# Reading a nanobody interface on a tetratricopeptide repeat protein

The surface this binder covers is built mostly from helices, with short loops between them, and mixes hydrophobic, polar and charged side chains. It belongs to a tetratricopeptide repeat protein from an Armatimonadota bacterium, possibly one domain of a longer chain. The binder is a 118-residue nanobody. Every structure and outcome here is a model's prediction, not an experimental measurement.

Target sequence: MGAQPAREEMDARYARGVELRINGQYDEAIQILDSILEADPGHVQARHEKALALCYSGLFDESIAEFERVREEAPDFLQARNNLGLTYAMLGMNDEAKAEFQFVLARDPNNEVALKNIVYFQ

Starting binder: EVQLVESGGGLVQPGGSLRLSCTASGMDLDGQVMGWYRQAPGNQRELAATILGDGRTIYADSVKGRFTISRDKNTVYLQMNSLKPEDTAVYYCHLIPELRPHELFMYWGQGTQVTVSS

The two are predicted to dock like this:
């Protein structure tokens, strides 16, 4: 009973955080995502979303730290691996970006995102 | 499909200036993360400048103070001042859109040659 209403509330906050980020309201997105992470520090999807918001805010060191935590907790979350690779690429960290795309291709050789991106770092 | 077309490259003397442009078809550039990489012969591509969705800018140390990235709705620009022979390279515009939620892609133009020669 109580767990389901709390999960529905967290799901609603997550959906709102995604909407805010996509609309460019990065600070507001991070605030809502932090409220999720305060209640559930292992919420991998929220952490991934926060990492994206930080990336688009230009807070690259913090973004990479959050992506790397996602990688530590869910190493086969290939979407997050691709996004980490592109975040490294935004900083010109080409070796790190290439390594992430290679990891994705080792797991999913037909991954469209990794295949498209890796050609620029070979 | 998104296509990026660079223009404005050319031959210029040391100390000169050039303004590069990159236009996109198939996508509105507002709010996008965009930038310029460059590739000298025999080298890997390296970042020159990035403009973030909110307009903040990031520059490589080698061009800071000499290059300025800017954007309007259809075009991203790279103003290059005080050019040096070391700036000789093919300059590539790039765009990193989120085409589906949580799926980033990187698109590149075909490049425009900049040659700084005495």
């Amino acid at each position: 009973m109580g767990a389901q209403p709390a999960r529905e509330e967290m799901d609603a906050r997550y959906a709102r955080g995604v909407e805010l980020r996509i609309n460019g309201q990065y600070d507001e997105a991070i605030q809502i995502l932090d409220s999720i992470l305060e209640a559930d520090p292992g919420h991998v999807q929220a952490r991934h979303e926060k990492a994206l918001a930080l990336c688009y805010s230009g807070l690259f060191d913090e973004s990479i730290a959050e992506f790397e935590r996602v990688r530590e907790e869910a190493p086969d979350f290939l979407q997050a691996r691709n996004n980490l690779g592109l975040t490294y690429a935004m900083l010109g960290m080409n070796d790190e970006a290439k390594a992430e795309f290679q990891f994705v291709l080792a797991r999913d050789p037909n991954n469209e995102v990794a295949l498209k991106n890796i050609v620029y770092f070979q | 499909e998104v296509q990026l077309v660079e223009s404005g490259g050319g031959l210029v003397q040391p100390g000169g200036s050039l303004r590069l442009s990159c236009t996109a078809s198939g996508m509105d550039l507002d709010g996008q993360v965009m930038g310029w990489y460059r590739q000298a012969p025999g080298n890997q591509r390296e970042l020159a400048a990035t403009i973030l969705g909110d307009g903040r800018t990031i520059y490589a140390d080698s061009v800071k103070g000499r290059f300025t990235i800017s954007r309007d709705k259809n075009t991203v620009y790279l103003q290059m001042n005080s050019l040096k022979p070391e700036d000789t390279a093919v300059y590539y515009c790039h765009l990193i859109p989120e085409l589906r939620p949580h799926e980033l892609f990187m698109y590149w133009g075909q490049g425009t040659q900049v040659t700084v020669s005495s």

Numbering runs sequentially along each chain, not by an antibody scheme. Each round applies swaps to the template, the best binder so far, and is judged against it. Swaps always name binder residues.

## Round 1

What do L104I and Y107R do to predicted affinity?

Result: They lower it. In CDR3, I104 keeps leucine's contacts with target L52, Y56, N83 and L86, and adds C55. R107 brings a positive charge near target K116, which tyrosine only brushed. Repulsion is a plausible cause, though neither swap is tested alone.

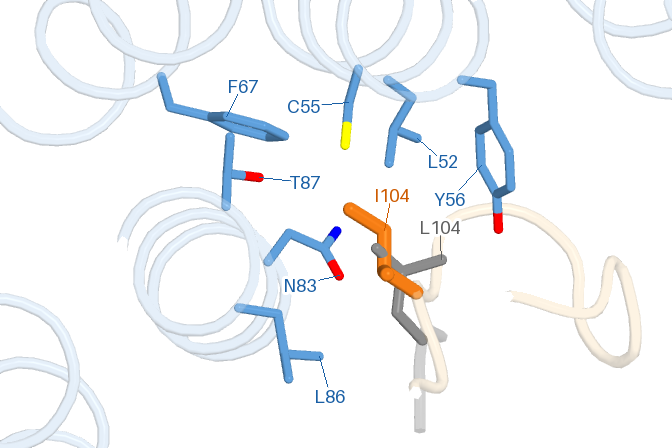
L104I beside target L52, Y56, N83 and L86, with the old side chain gray, the new one orange and target residues blue. The close-ups each come from a single predicted structure, whose polar contacts are dashed; the description keeps to bonds found in a majority of the models.

## Round 2

Up, down, or flat: predicted binding after I96L, E98V, P101Y and Y107R?

Result: Down. Within CDR3, L96 adds target Y56 to its M90 contact, and Y101 grazes target R21 instead of Q79. V98 trades a salt bridge with target R21 for contact with Y56, while R107 again approaches target K116. Either charge change could contribute.

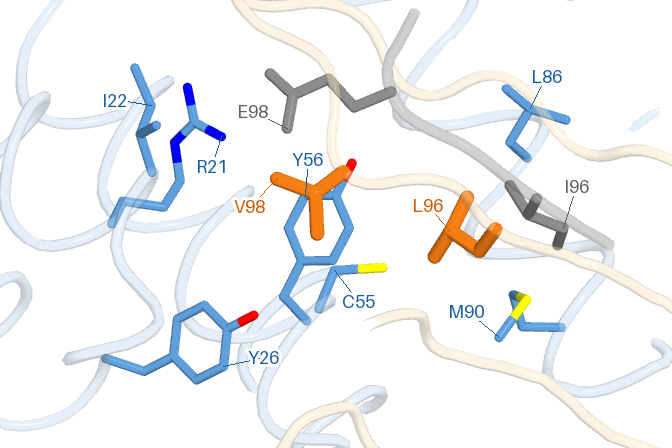
I96L and E98V with target R21, Y56 and M90.

## Round 3

Do H102F and E103S push predicted affinity up or down?

Result: Far down, with no reliable pose. In the template's CDR3, H102 nestles among target V18, H48, L52 and Q79 and hydrogen-bonds to E49, while E103 touches target Q79. Phenylalanine cannot make that side-chain bond, which may matter.

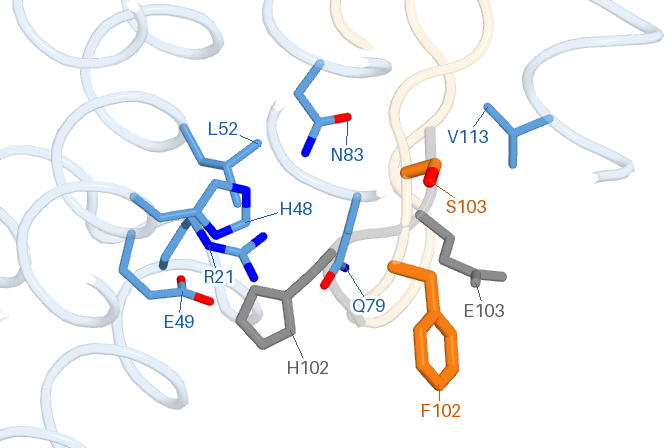
H102F and E103S near target H48, E49, L52 and Q79.

## Round 4

Should you expect L52V and Y107R to boost binding?

Result: No, expect a decline. In CDR2, V52 settles against target Y56 and S57, which leucine only skimmed. R107 has no lasting target contact this time, so the contacts do not explain the drop.

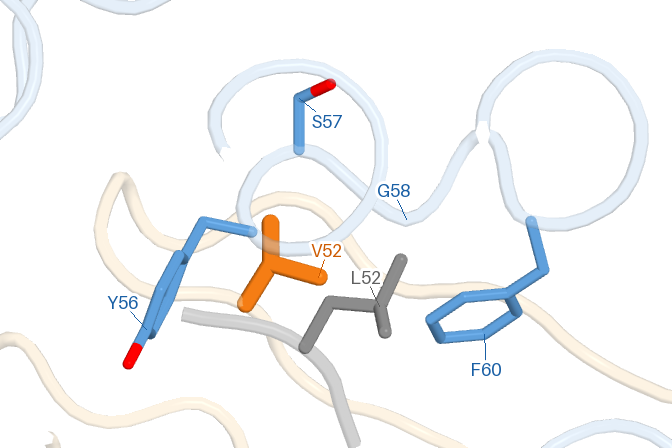
L52V beside target Y56, S57 and G58.

## Round 5

Would V33L and E98I change how strongly the binder is predicted to bind?

Result: No, essentially no change, so the template stays. In CDR1, L33 adds target M90 to its Y56 contact. I98 gives up the bridge to target R21 and leans on Y56. Either the bridge is dispensable or the extra hydrophobic contact compensates.

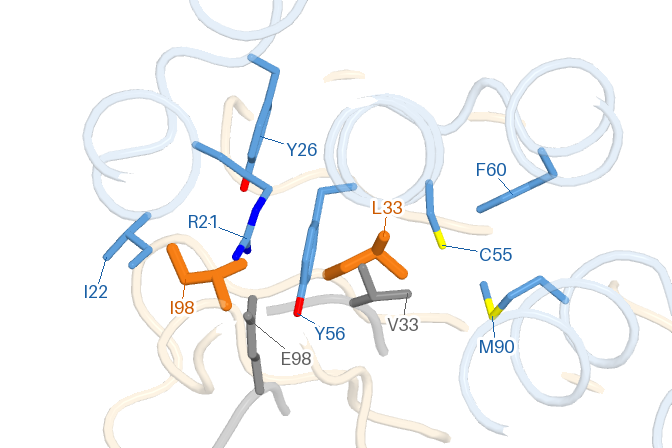
V33L and E98I with target R21, Y56 and M90.

## Round 6

What do E103Y and L104D do to predicted affinity?

Result: They lower it sharply, and the model cannot place the binder confidently. E103 had touched target Q79, and L104 had lain among target L52, Y56, N83 and L86. Burying aspartate in that largely hydrophobic pocket is probably costly, though Y103 may share the blame.

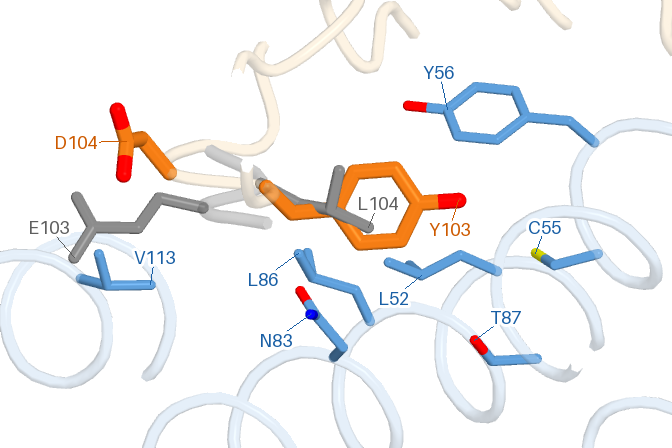
L104D and E103Y near target L52, Y56, L86 and V113.

## Round 7

Up, down, or flat: predicted binding after G31N and I58N?

Result: Up, and both swaps enter the template. In CDR1, N31 lightly reaches target I22, G24, Y26 and Y56, where glycine had no steady contact. In CDR2, N58 rests against target F60, which isoleucine only grazed. Binder H102 loses contact with target H48 and Q79, as it does in rounds 1, 2, 4 and 5, so that loss says little about outcome.

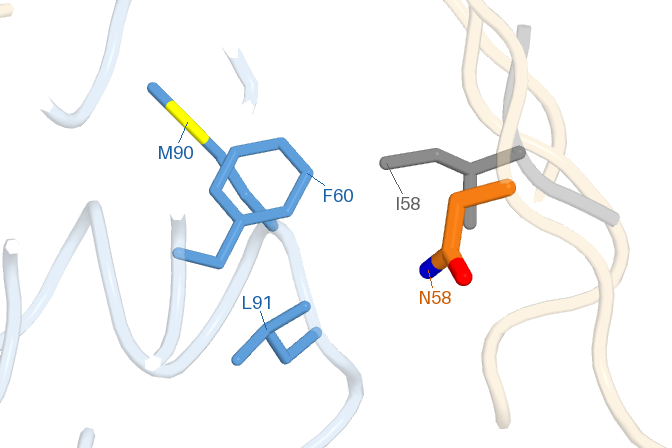
I58N with target F60, M90 and L91.

## Round 8

Do P101L and F105Y push predicted affinity up or down?

Result: Steeply down. In CDR3, Y105 touches target V113 and K116 just as phenylalanine did. L101 skims target V18, R21 and I22 as well as Q79, and binder H102 loses its backbone bond to target Q79. Proline may have been holding the loop in shape.

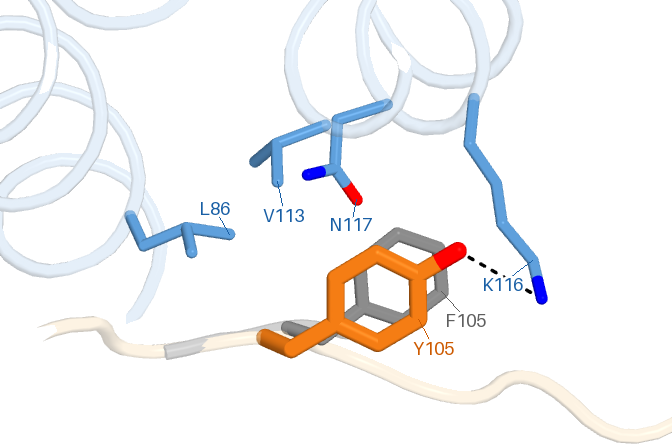
F105Y beside target V113, K116 and N117.

## Round 9

Should you expect E103Q and M106Q to boost binding?

Result: No, a decline is predicted. Q103 keeps target V113 and gains Q79 and a hydrogen bond to N83. Further along CDR3, Q106 still touches target L86, but a polar amide probably suits that leucine less well than methionine does.

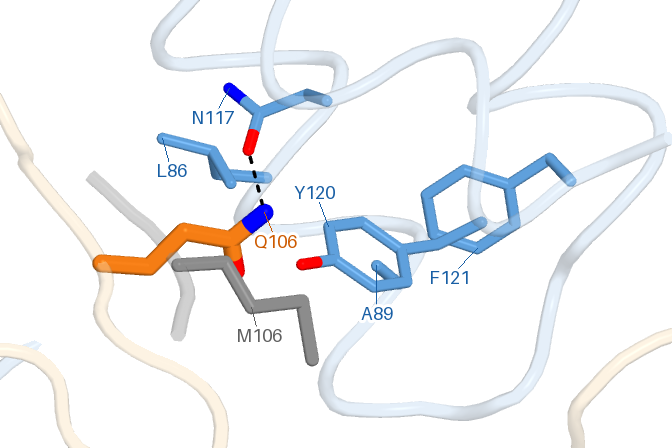
M106Q with target L86, A89 and F121.

## Round 10

Would N31Q and L104T change how strongly the binder is predicted to bind?

Result: Yes, it is expected to bind far more weakly, and no dependable pose emerges. N31 had only light contacts around target I22 and Y26, whereas L104 filled the pocket by target L52, Y56 and L86. Short, polar threonine is the likelier culprit.

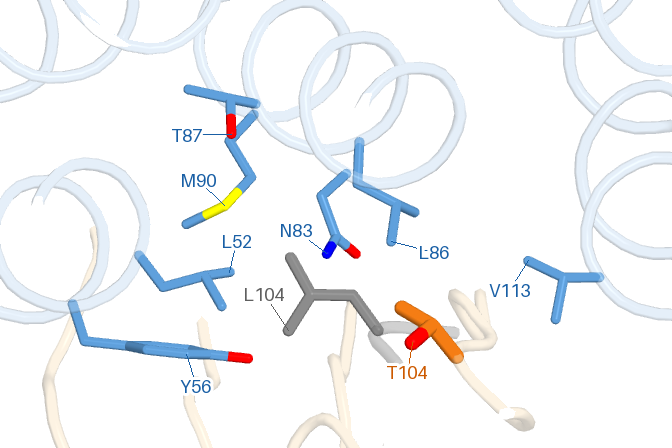
L104T near target L52, Y56, N83 and L86.

## Round 11

What do V33E and T50P do to predicted affinity?

Result: They lower it. E33 keeps target Y56 but loses M90, and in CDR2, P50 loses threonine's slight touch on that same residue. Framework contacts also rearrange. A charge probably fits this hydrophobic patch poorly, and proline may distort the binder's backbone.

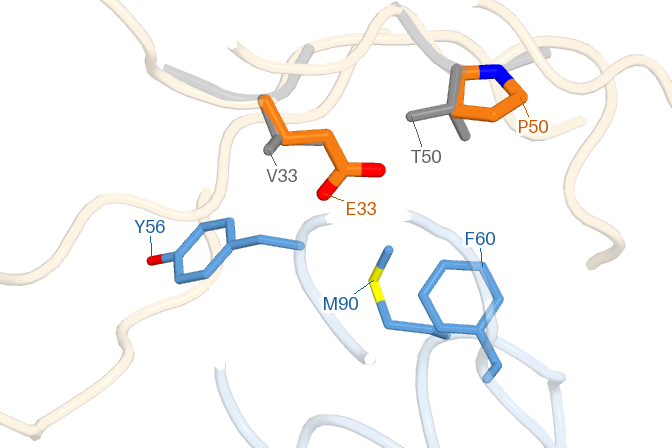
V33E and T50P by target Y56, F60 and M90, with the old binder laid onto the new pose.

## Round 12

Up, down, or flat: predicted binding after L52D, R56L, I96M and L104G?

Result: Far down, with no trustworthy pose. In the template, binder L52 lies along target Y56 to G58, binder R56 bonds to target S57's backbone, and I96 touches target M90. All are altered at once, and glycine has no side chain to fill the pocket L104 occupied, so several causes are possible.

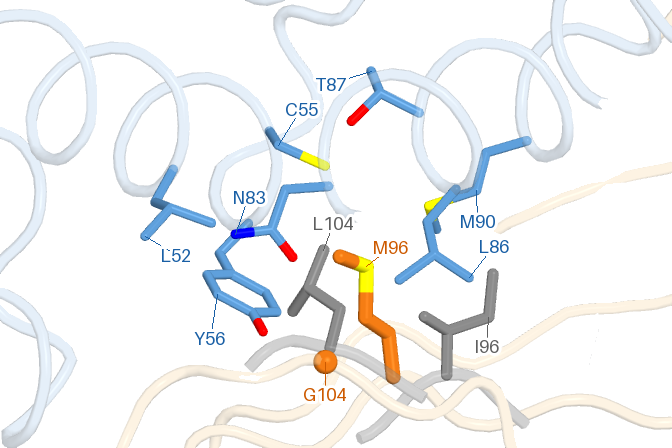
L104G and I96M near target L52, Y56, L86 and M90.

## Round 13

Do Q32N and F105D push predicted affinity up or down?

Result: Up, and the template takes both. D105 keeps phenylalanine's contacts with target V113 and K116, adding a salt bridge to K116 and a hydrogen bond to N117. In CDR1, N32 just reaches target Y56, where glutamine had no steady contact, and neighboring N31 gains a bond to target Y26. Pairing an acid with the lysine is the most obvious explanation, though it is not isolated.

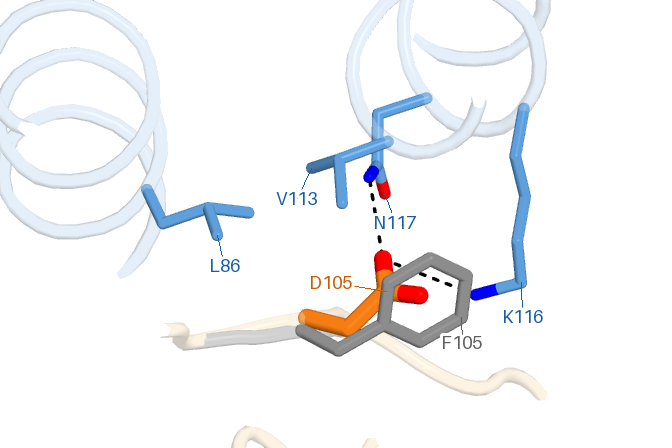
F105D beside target V113, K116 and N117.

## Round 14

Should you expect N31M, N32D, P97K and Y107R to boost binding?

Result: No, expect a decline. M31 touches target G24 but forfeits asparagine's hydrogen bonds to target Y26 and the I22 backbone. D32 drifts from target Y56, which K97 grazes as proline did. R107 replaces tyrosine's contact with target K116 with a like charge. Lost bonds and repulsion may both contribute.

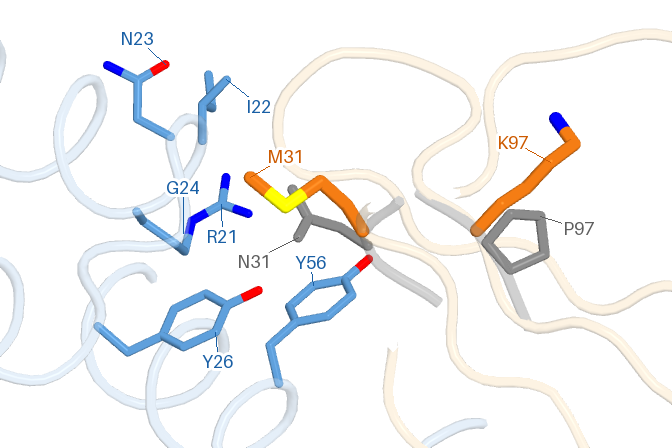
N31M and P97K with target I22, G24, Y26 and Y56.

## Round 15

Would L52T, I96L, L104M and M106L change how strongly the binder is predicted to bind?

Result: Yes, it is expected to bind more strongly, and all four swaps join the template. L96 and M104 each gain target L86 while keeping contact with target M90 and Y56, respectively. L106 retains target L86 and F121 but loses A89, and T52 loosens its hold around target S57. A better hydrophobic fit around L86 may explain the gain, but no single swap can claim it.

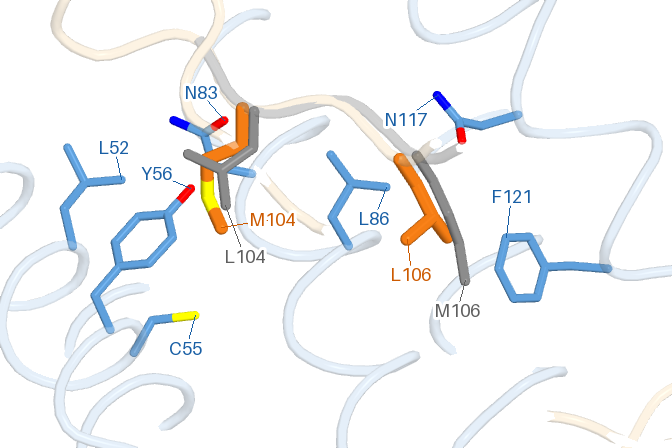
L104M and M106L with target L52, Y56, L86 and F121.

## Round 16

What do R56K and L106V do to predicted affinity?

Result: They lower it greatly. In CDR2, K56 abandons arginine's contacts along target S57 to L59 and forms a salt bridge with target D27. The shorter V106 keeps target L86 and gains M90, but loses F121 and its backbone bond to K116. Binder N31, V33 and Y37 also lose contacts, suggesting a shifted pose.

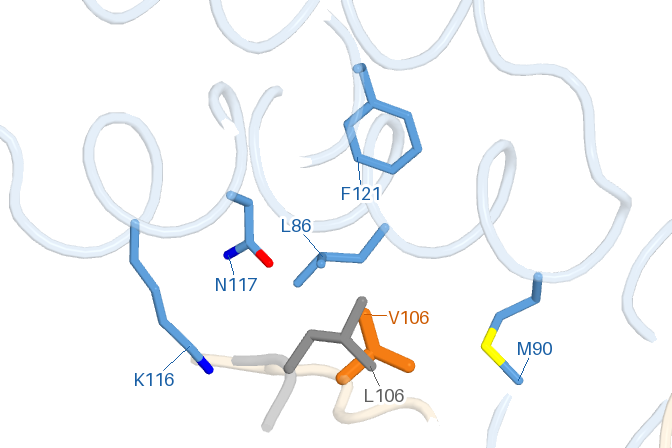
L106V beside target L86, M90 and F121.

## Round 17

Up, down, or flat: predicted binding after H102Y and L106F?

Result: Far down. Y102 loses histidine's contacts with target H48, E49, L52 and Q79, keeping only a backbone bond to N83. F106 adds target A89 and M90, yet binder N31 loses its hydrogen bonds. Together with round 3, this suggests that position 102 has no room for a larger ring.

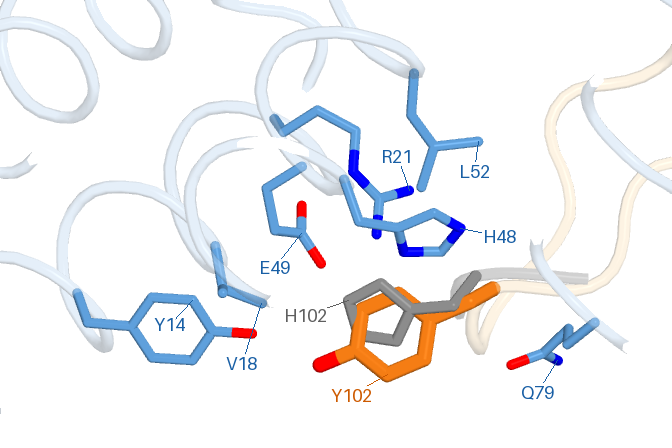
H102Y with target H48, E49, L52 and Q79.

## Round 18

Do V33I and H102S push predicted affinity up or down?

Result: Neither direction, it seems, and the template is unchanged. I33 adds target C55 to valine's contacts with Y56, F60 and M90. S102 loses target H48 and L52, but keeps the hydrogen bonds to E49, Q79 and N83 and adds one to R21. These bonds may matter more than histidine's ring.

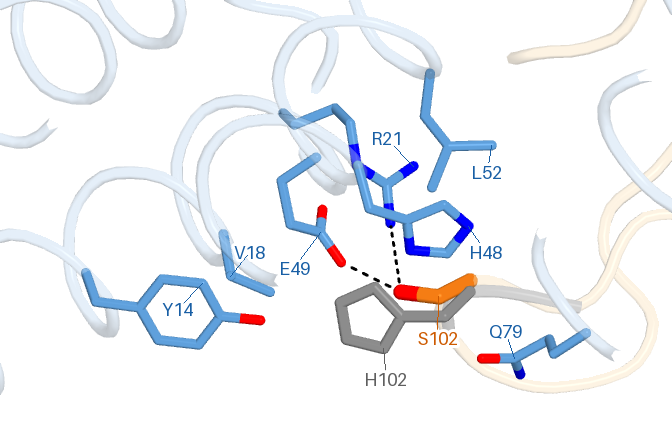
H102S with target R21, E49 and Q79.

## Round 19

Should you expect R56N, P101Q, L106Y and Y107R to boost binding?

Result: No, expect a large decline. N56 still bonds to target S57 but loses G58 and L59, and Q101 bonds to target R21 instead of grazing Q79. Y106 exchanges target F121 and the K116 backbone bond for N117 and Y120, while R107 sits near target K116. Binder N31 again loses its bonds. Bulk at 106 and repulsion at 107 are both suspects.

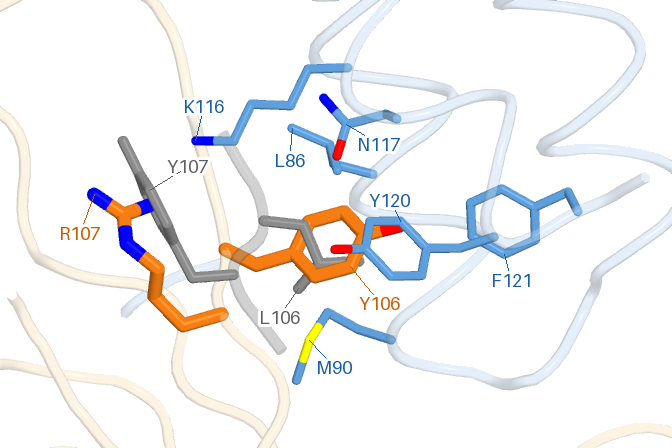
L106Y and Y107R with target L86, K116, Y120 and F121.

## What this target wants

The best design comes from round 15. It carries G31N, Q32N, L52T, I58N, I96L, L104M, F105D and M106L, and is predicted to bind far better than the start, with a confidently modelled interface.

Final binder: EVQLVESGGGLVQPGGSLRLSCTASGMDLDNNVMGWYRQAPGNQRELAATITGDGRTNYADSVKGRFTISRDKNTVYLQMNSLKPEDTAVYYCHLLPELRPHEMDLYWGQGTQVTVSS

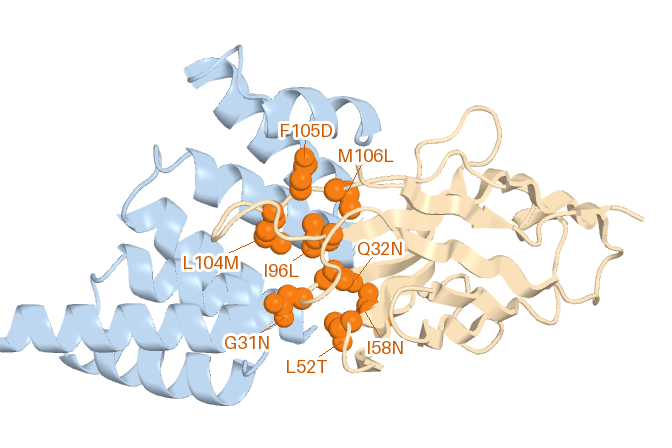
The whole final complex, with the target pale blue, the binder pale orange and side chains that differ from the start as orange spheres.

Swaps always come in groups here, so single-position preferences are inferences. The predictions favor a hydrophobic center against target L52, Y56, L86, M90 and F121: methionine or leucine at binder 104, leucine at 96 and 106, and an aliphatic residue at 33.

Around that center, they favor matched polar groups. Binder 102 suits histidine or serine bonding to target E49, and 105 suits aspartate facing target K116. Binder N31 bonds to target I22 and Y26, and binder R56 to target S57. Framework residues Y37, Q44, R45, L47 and W108, all unchanged, extend the interface.

The predictions disfavor polar residues or glycine at binder 104, phenylalanine or tyrosine at 102 and 106, glutamine or valine at 106, and an acid at 33. Every design that replaces P101 or puts arginine at 107 also fares worse, so proline and tyrosine are the safer choices there.